The binder covers a mostly helical surface of a DUF982 domain-containing protein from Mesorhizobium soli, where methionine, leucine, isoleucine and alanine side chains lie beside charged ones. The binder is a nanobody, and its three variable loops are called CDR1, CDR2 and CDR3. All structures and outcomes here are computed, and none has been measured.

Target sequence: MTNKRFEQPIAIFVGLGFPRNVDNVWEAYEALVEWNGNRGPMHLMALNLCRNALTNDADIKAAYIAFRAFARSRGILVPDPISGSTMEAAEEWLAA

Starting nanobody: QVQLVESGGGLVQAGGSLRLSCAASGFTIEDYIMYWYRQAPGKEREWVAAIEPEDGTTEYADSVKGRFTISRDNAKNTVYLQMNSLKPEDTAVYYCYVYYDGRYWGQGTQVTVSA

In silico complex, binder last:
């Protein structure tokens, strides 16, 4: 089941500031479940919308926007989706 | 107790404009992502626009970019969709949507664009 993909990946900074692409609802949901930072209203909204989208394709767009808004609110959103290898290389260099 | 009520739909000629309103009650719209969706006859409901809570960042479906503008008036607890340069393919029932403590949809407002 490769469904639940976002139309565009969401690139976020994780760990030591390395970017990674979030390509689908499952990856977004896992990132929210594993989140150790602030879990305020934006986190809860994104988590619930992603959970809904795991079982309903009609919810995927709402989940995409909510996850992107969450990532923006936590300062981990990369403004433009880019290939993972290119962003990883650039971010790895800057984090050093 | 959460309620969304859309208004402002109607019949308009191609190239015309309409402004839709979504009056919200039971929660503060400034704190949530507010969405517009539409559903044309025989088609699945599709996302149109969204406005994010904190900085008011807006997002649009490719089919409406440059023609539609989502906005909000926090004092009136109301979200708007300004629709310009309307096309017959914009004909649909337009719905306001929020996820607050569950899914909430308005009852929809019909927009009909004649050639």
């Amino acid at each position: 089941m490769t469904n639940k993909r976002f139309e565009q990946p969401i690139a976020i900074f994780v760990g030591l500031g390395f970017p990674r692409n979030v390509d689908n609802v499952w990856e977004a949901y896992e990132a929210l479940v594993e989140w150790n930072g602030n879990r305020g209203p934006m986190h809860l909204m994104a988590l619930n919308l992603c959970r809904n989208a795991l079982t309903n394709d009609a919810d995927i767009k709402a989940a995409y926007i909510a996850f992107r808004a969450f990532a923006r609110s936590r300062g981990i959103l990369v403004p433009d989706p880019i290939s993972g290898s290119t962003m990883e290389a650039a971010e790895e260099w800057l984090a050093a | 107790q959460v309620q969304l009520v859309e208004s402002g739909g109607g019949l308009v000629q191609a190239g015309g404009s309409l402004r839709l309103s979504c009056a919200a009650s039971g929660f503060t719209i400034e704190d949530y992502i507010m969405y517009w969706y539409r559903q044309a006859p025989g088609k699945e409901r599709e996302w149109v626009a969204a406005i994010e809570p904190e900085d008011g960042t807006t997002e649009y479906a490719d089919s409406v970019k440059g023609r539609f503008t989502i906005s909000r008036d926090n004092a009136k607890n109301t979200v708007y969709l300004q629709m310009n340069s309307l096309k017959p393919e914009d004909t649909a029932v337009y719905y306001c949507y929020v996820y607050y403590d569950g899914r909430y949809w308005g009852q929809g407002t019909q927009v009909t664009v004649s050639a």

Residues are numbered sequentially along each chain, without an antibody scheme. Mutations are always in the binder. Each design is made from, and compared with, the best one so far, called the incumbent.

Problem: I33 in CDR1 rests against the target's M45, I65 and A66. What does I33P do?

Solution: A large loss of affinity is predicted, and the binder cannot be placed reliably. Proline is shorter than isoleucine and constrains the backbone, which may disturb the loop's fit in this setting. The starting design remains the incumbent.

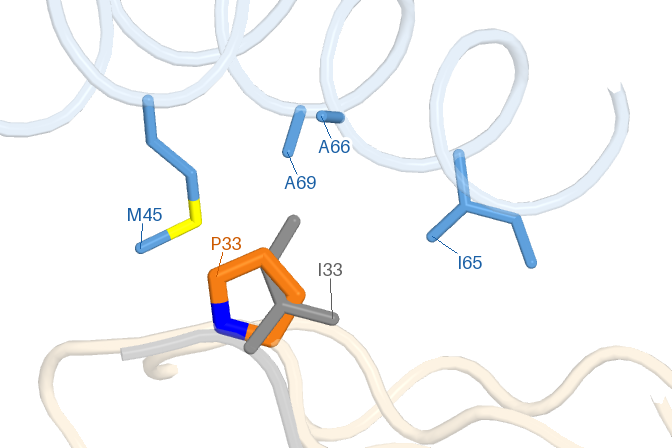
I33P near target M45, I65, A66 and A69, with the old side chain gray, the new one orange and target residues blue. The close-ups each come from a single predicted structure, whose polar contacts are dashed; the text goes by what most predictions agree on, which may be fewer bonds.

Problem: Y99 in CDR3 lies against the target's N48 and L49. How does Y99W compare?

Solution: It is expected to enhance affinity. Tryptophan keeps those partners and also reaches the target's L44 and M45, so its broader ring probably buries more hydrophobic surface. Y99W is carried forward.

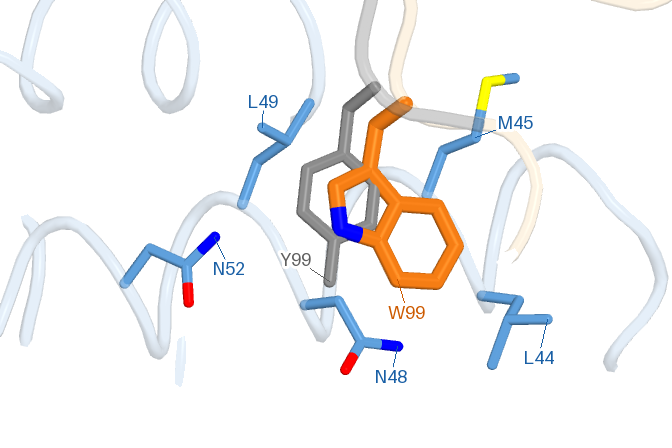
Y99W beside target L44, M45, N48, L49 and N52.

Problem: E59 in CDR2 forms a salt bridge with target R68. In CDR3, Y97 touches target L49, while R103 touches target N52 and pairs with target D59. What follows from E59R+Y97L+R103K?

Solution: The result is a large predicted loss, with no dependable binding arrangement. Placing a positive charge opposite R68 is a plausible cause, but the effects of the three mutations cannot be separated. The incumbent stays.

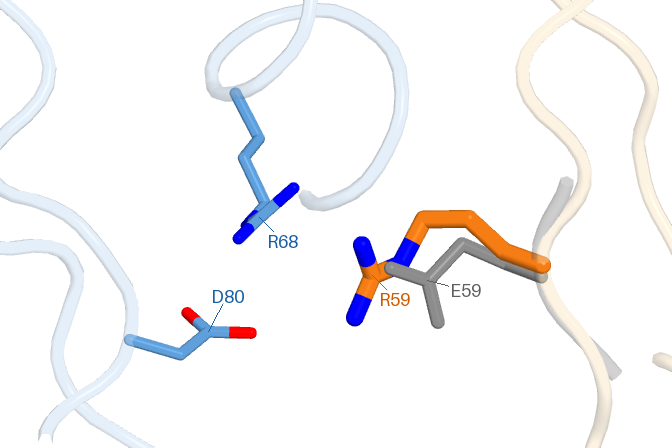
E59R with target R68 and D80.

Problem: Y35 in CDR1 hydrogen-bonds to the backbone of target A62 and sits against A62 and I65. What happens with Y35I?

Solution: Y35I is expected to reduce affinity and is set aside. Isoleucine still touches A62, but the hydrogen bond and the I65 contact disappear, and binder W99 loses target M45. Hydrophobic character alone seems unable to replace tyrosine's reach and hydroxyl group.

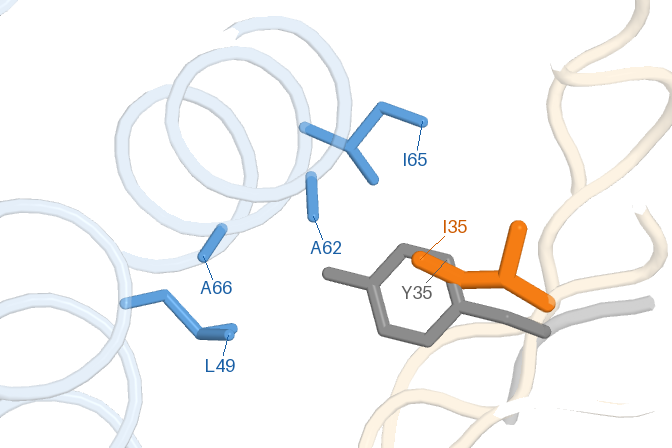
Y35I among target L49, A62, I65 and A66.

Problem: Threonine, like tyrosine, carries a hydroxyl. How does Y35T fare at the position that engages target A62 and I65?

Solution: The predicted loss is large, and the binder's placement becomes uncertain. Threonine probably holds its hydroxyl too close to the main chain to reach A62, and it offers little surface for packing. Tyrosine stays.

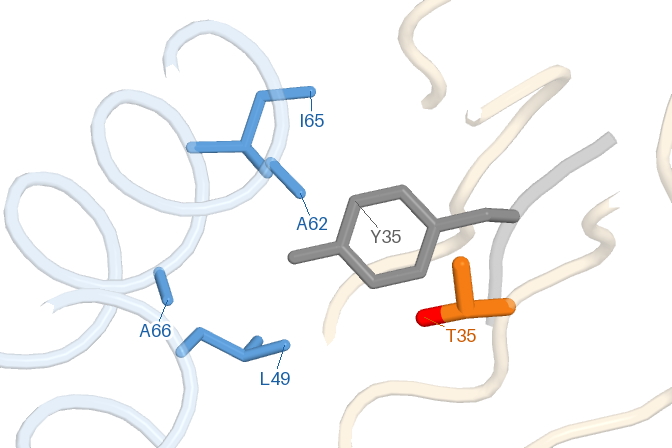
Y35T with target L49, A62, I65 and A66.

Problem: P53 in CDR2 leans on target M42. What is the effect of P53R?

Solution: It is expected to reduce affinity sharply, and no reliable complex emerges. A long, charged side chain may suit methionine poorly, and removing proline may also loosen the loop. The mutation is dropped.

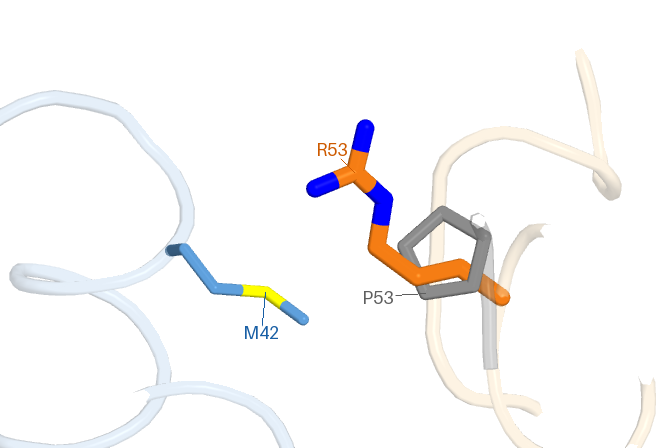
P53R next to target M42.

Problem: T57 in CDR2 touches target R72. What comes of T57V, which swaps a hydroxyl for a methyl group?

Solution: This is a predicted gain, and the incumbent now carries T57V+Y99W. Valine touches the same arginine, so the contacts do not explain the difference. A nonpolar group may simply sit better along the hydrocarbon part of R72.

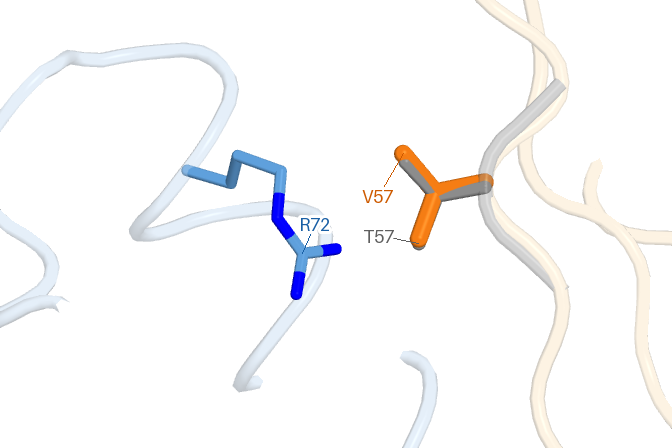
T57V beside target R72.

Problem: D31 in CDR1 only grazes target M45, I33 now meets target M45, I65, A66 and A69, and P53 touches target M42. What does D31P+I33P+P53N produce?

Solution: It gives a predicted loss, so the incumbent stands. The binder shifts: P31 skims M42, P33 meets M42, M45 and A69, and N53 has no lasting partner. Binder Y32 moves from M45 to M42, Y35 gains a hydrogen bond to the backbone of A66, and W47 gains A62. Both Y35 and W47 lose I65, which may be the cost, though no single mutation can be blamed.

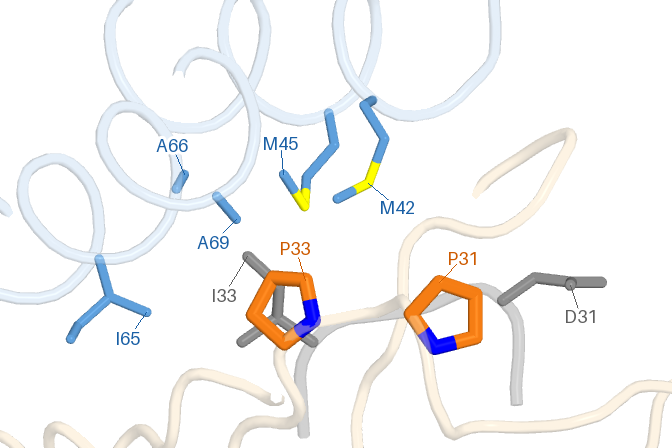
I33P and D31P with target M42, M45, I65, A66 and A69.

Problem: With V57 and W99 in place, what does I33P alone do to a position that touches target M45, I65, A66 and A69?

Solution: Again a large loss is predicted, without a trustworthy placement. Those two mutations apparently do not help the loop accommodate proline, and I33 is retained.

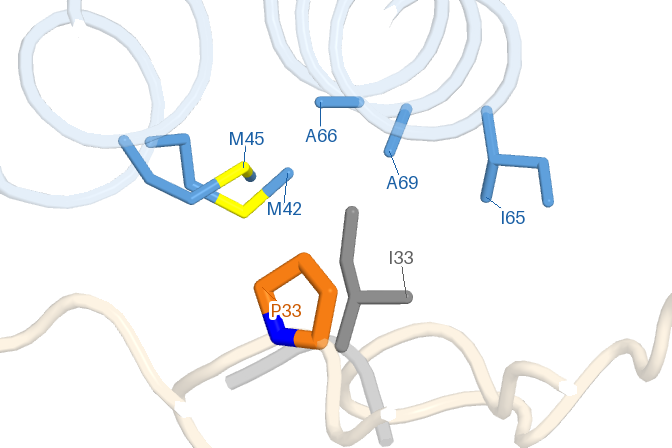
I33P amid target M42, M45, I65, A66 and A69.

Problem: Binder E59 pairs with the positive charge of target R68. How does E59F change the picture?

Solution: E59F is expected to reduce affinity greatly and is not kept. The ring lies against target I65 and R68, but the salt bridge is gone. In this background, the new packing apparently cannot make up for it.

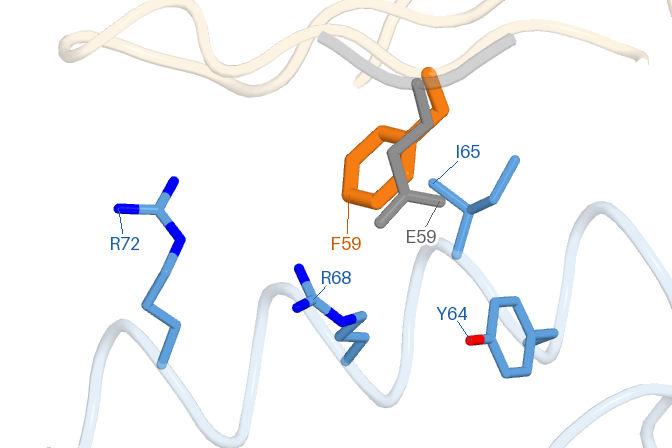
E59F near target Y64, I65, R68 and R72.

Problem: A50 in CDR2 sits against target I65. What is the result of A50Y?

Solution: A large predicted loss follows, and the model finds no convincing way to seat the binder. Alanine already reaches I65, so there is probably no room for an aromatic ring. The incumbent is unchanged.

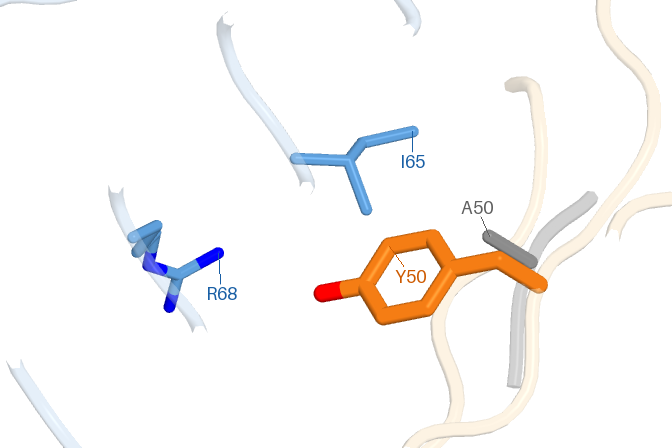
A50Y with target I65 and R68.

Problem: Binder V57 rests on target R72. What happens with V57K?

Solution: Affinity is predicted to fall, so valine stays. Lysine still touches R72 but brings a positive charge close to it, and repulsion is a likely cause. Binder E59 gains a salt bridge with R72, while Y97 loses target L49 and W99 loses target L44.

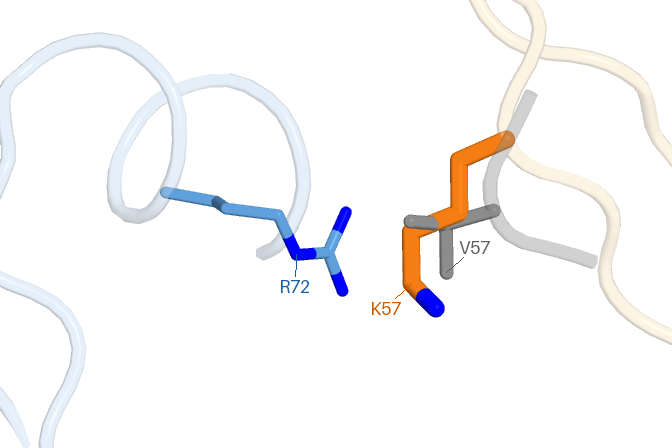
V57K alongside target R72.

Problem: Y35 still hydrogen-bonds to target A62 and touches A62 and I65. How does Y35I behave now that V57 is present?

Solution: It is once more expected to reduce affinity and is discarded. Isoleucine retains only its packing with A62. Binder Y32 also loses target M45 and Y97 loses target L49, suggesting that Y35 helps seat the surrounding residues.

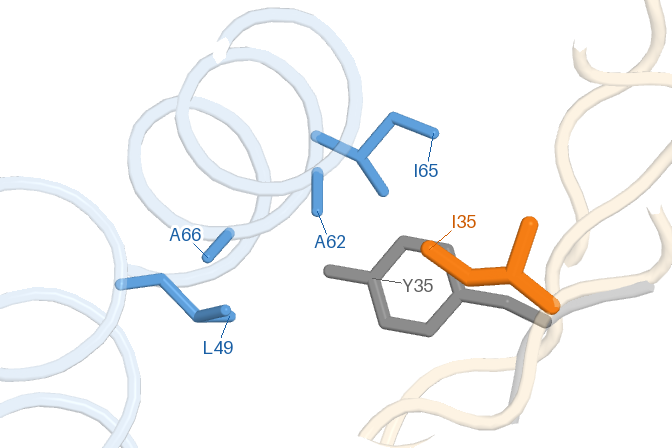
Y35I beside target L49, A62, I65 and A66.

Problem: I33 touches target M45, I65, A66 and A69, E59 pairs with target R68, and R103 engages target N52 and D59. What does I33P+E59F+R103S do?

Solution: The combination is a predicted gain and becomes the incumbent, although I33P and E59F each gave a large predicted loss alone. P33 meets M45 and I65, F59 lies against Y64, I65 and R68, and S103 makes no consistent contact. Binder E52 gains a salt bridge with R68, Y32 moves from M45 to M42, and P53 moves from M42 to A69.

E52 may be taking over the charge pairing that E59 supplied, leaving phenylalanine free to add packing. R103S is never tested alone, so the credit belongs to the three together.

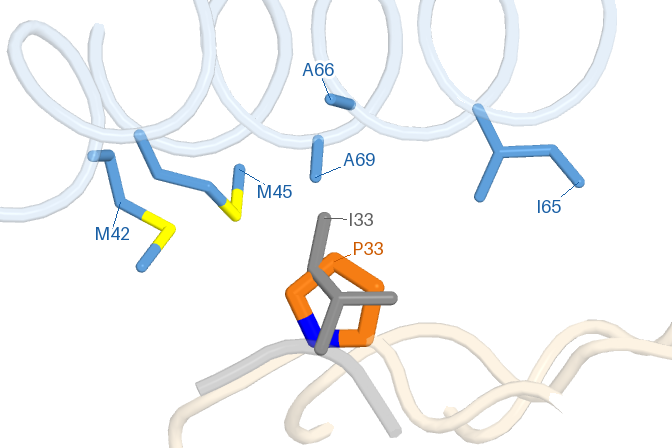
I33P with target M42, M45, I65, A66 and A69.

Problem: In this incumbent, binder D31 only brushes target M42. What is the effect of D31P?

Solution: The prediction is a loss, and D31 stays. Proline brushes M42 just as lightly. Binder P53 loses target A69, while binder D62 moves away from the like charge of target E7. These changes offer no clear explanation, though another proline near P33 may overconstrain CDR1.

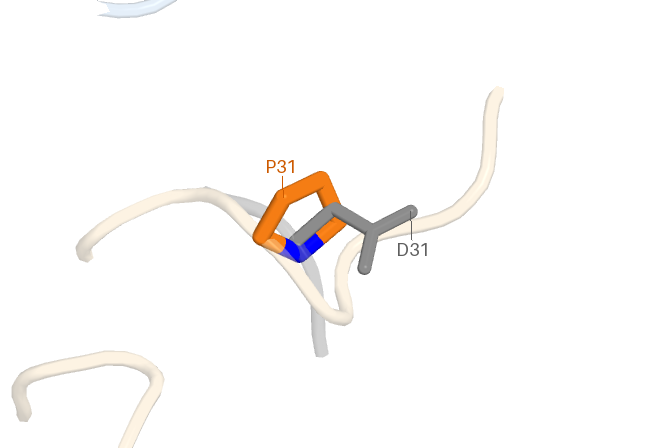
D31P, with no target residue close enough to be drawn.

Problem: Y32 in CDR1 lies against target M42. How does Y32L fare?

Solution: Y32L is expected to reduce affinity substantially, and the incumbent holds. Leucine makes only glancing contact with target M42 and M45. Tyrosine's longer, flat side chain probably covers the methionine in a way that leucine cannot.

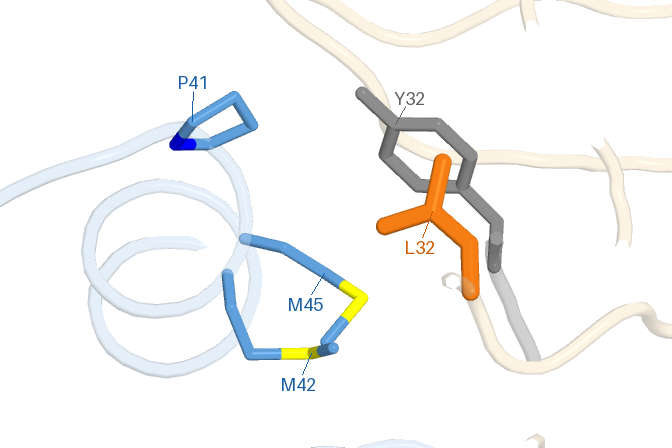
Y32L near target P41, M42 and M45.

The best design overall is I33P+T57V+E59F+Y99W+R103S. It represents a large predicted gain over the starting nanobody, and its modelled interface is of moderate confidence.

Final nanobody: QVQLVESGGGLVQAGGSLRLSCAASGFTIEDYPMYWYRQAPGKEREWVAAIEPEDGVTFYADSVKGRFTISRDNAKNTVYLQMNSLKPEDTAVYYCYVWYDGSYWGQGTQVTVSA

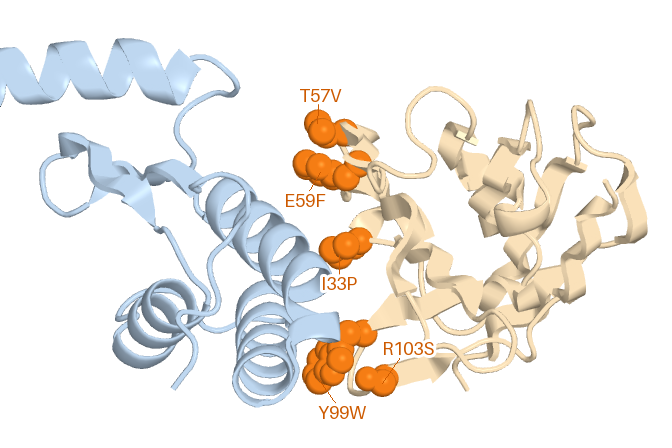
The whole final complex, with the target pale blue, the binder pale orange and side chains that differ from the start as orange spheres.

The predictions favor a binder that covers the target's hydrophobic helical surface with well-fitted aromatic side chains. Tryptophan at binder position 99 spans target L44, M45, N48 and L49, with Y97 also on L49. Tyrosine at 32 covers target M42, and tyrosine at 35 both packs and reaches the backbone of target A62. Target I65 is central, surrounded by binder P33, Y35, W47, A50, E52 and F59, and position 50 appears to need a small side chain. Proline is preferred to the alternatives tried at 53, though only arginine was tested alone.

Near the target's arginines, the predictions favor acidic partners: in the final model, binder E52 pairs with R68 and binder D55 with R72. Valine is the preferred residue of those tried at 57, although it is no longer among the final model's contacts. The predictions argue against positive charge beside these arginines, bulk at 50, smaller replacements for Y32 or Y35, and proline at 31. Proline at 33 and phenylalanine at 59 are favored only in combination with each other and serine at 103, so neither should be borrowed alone.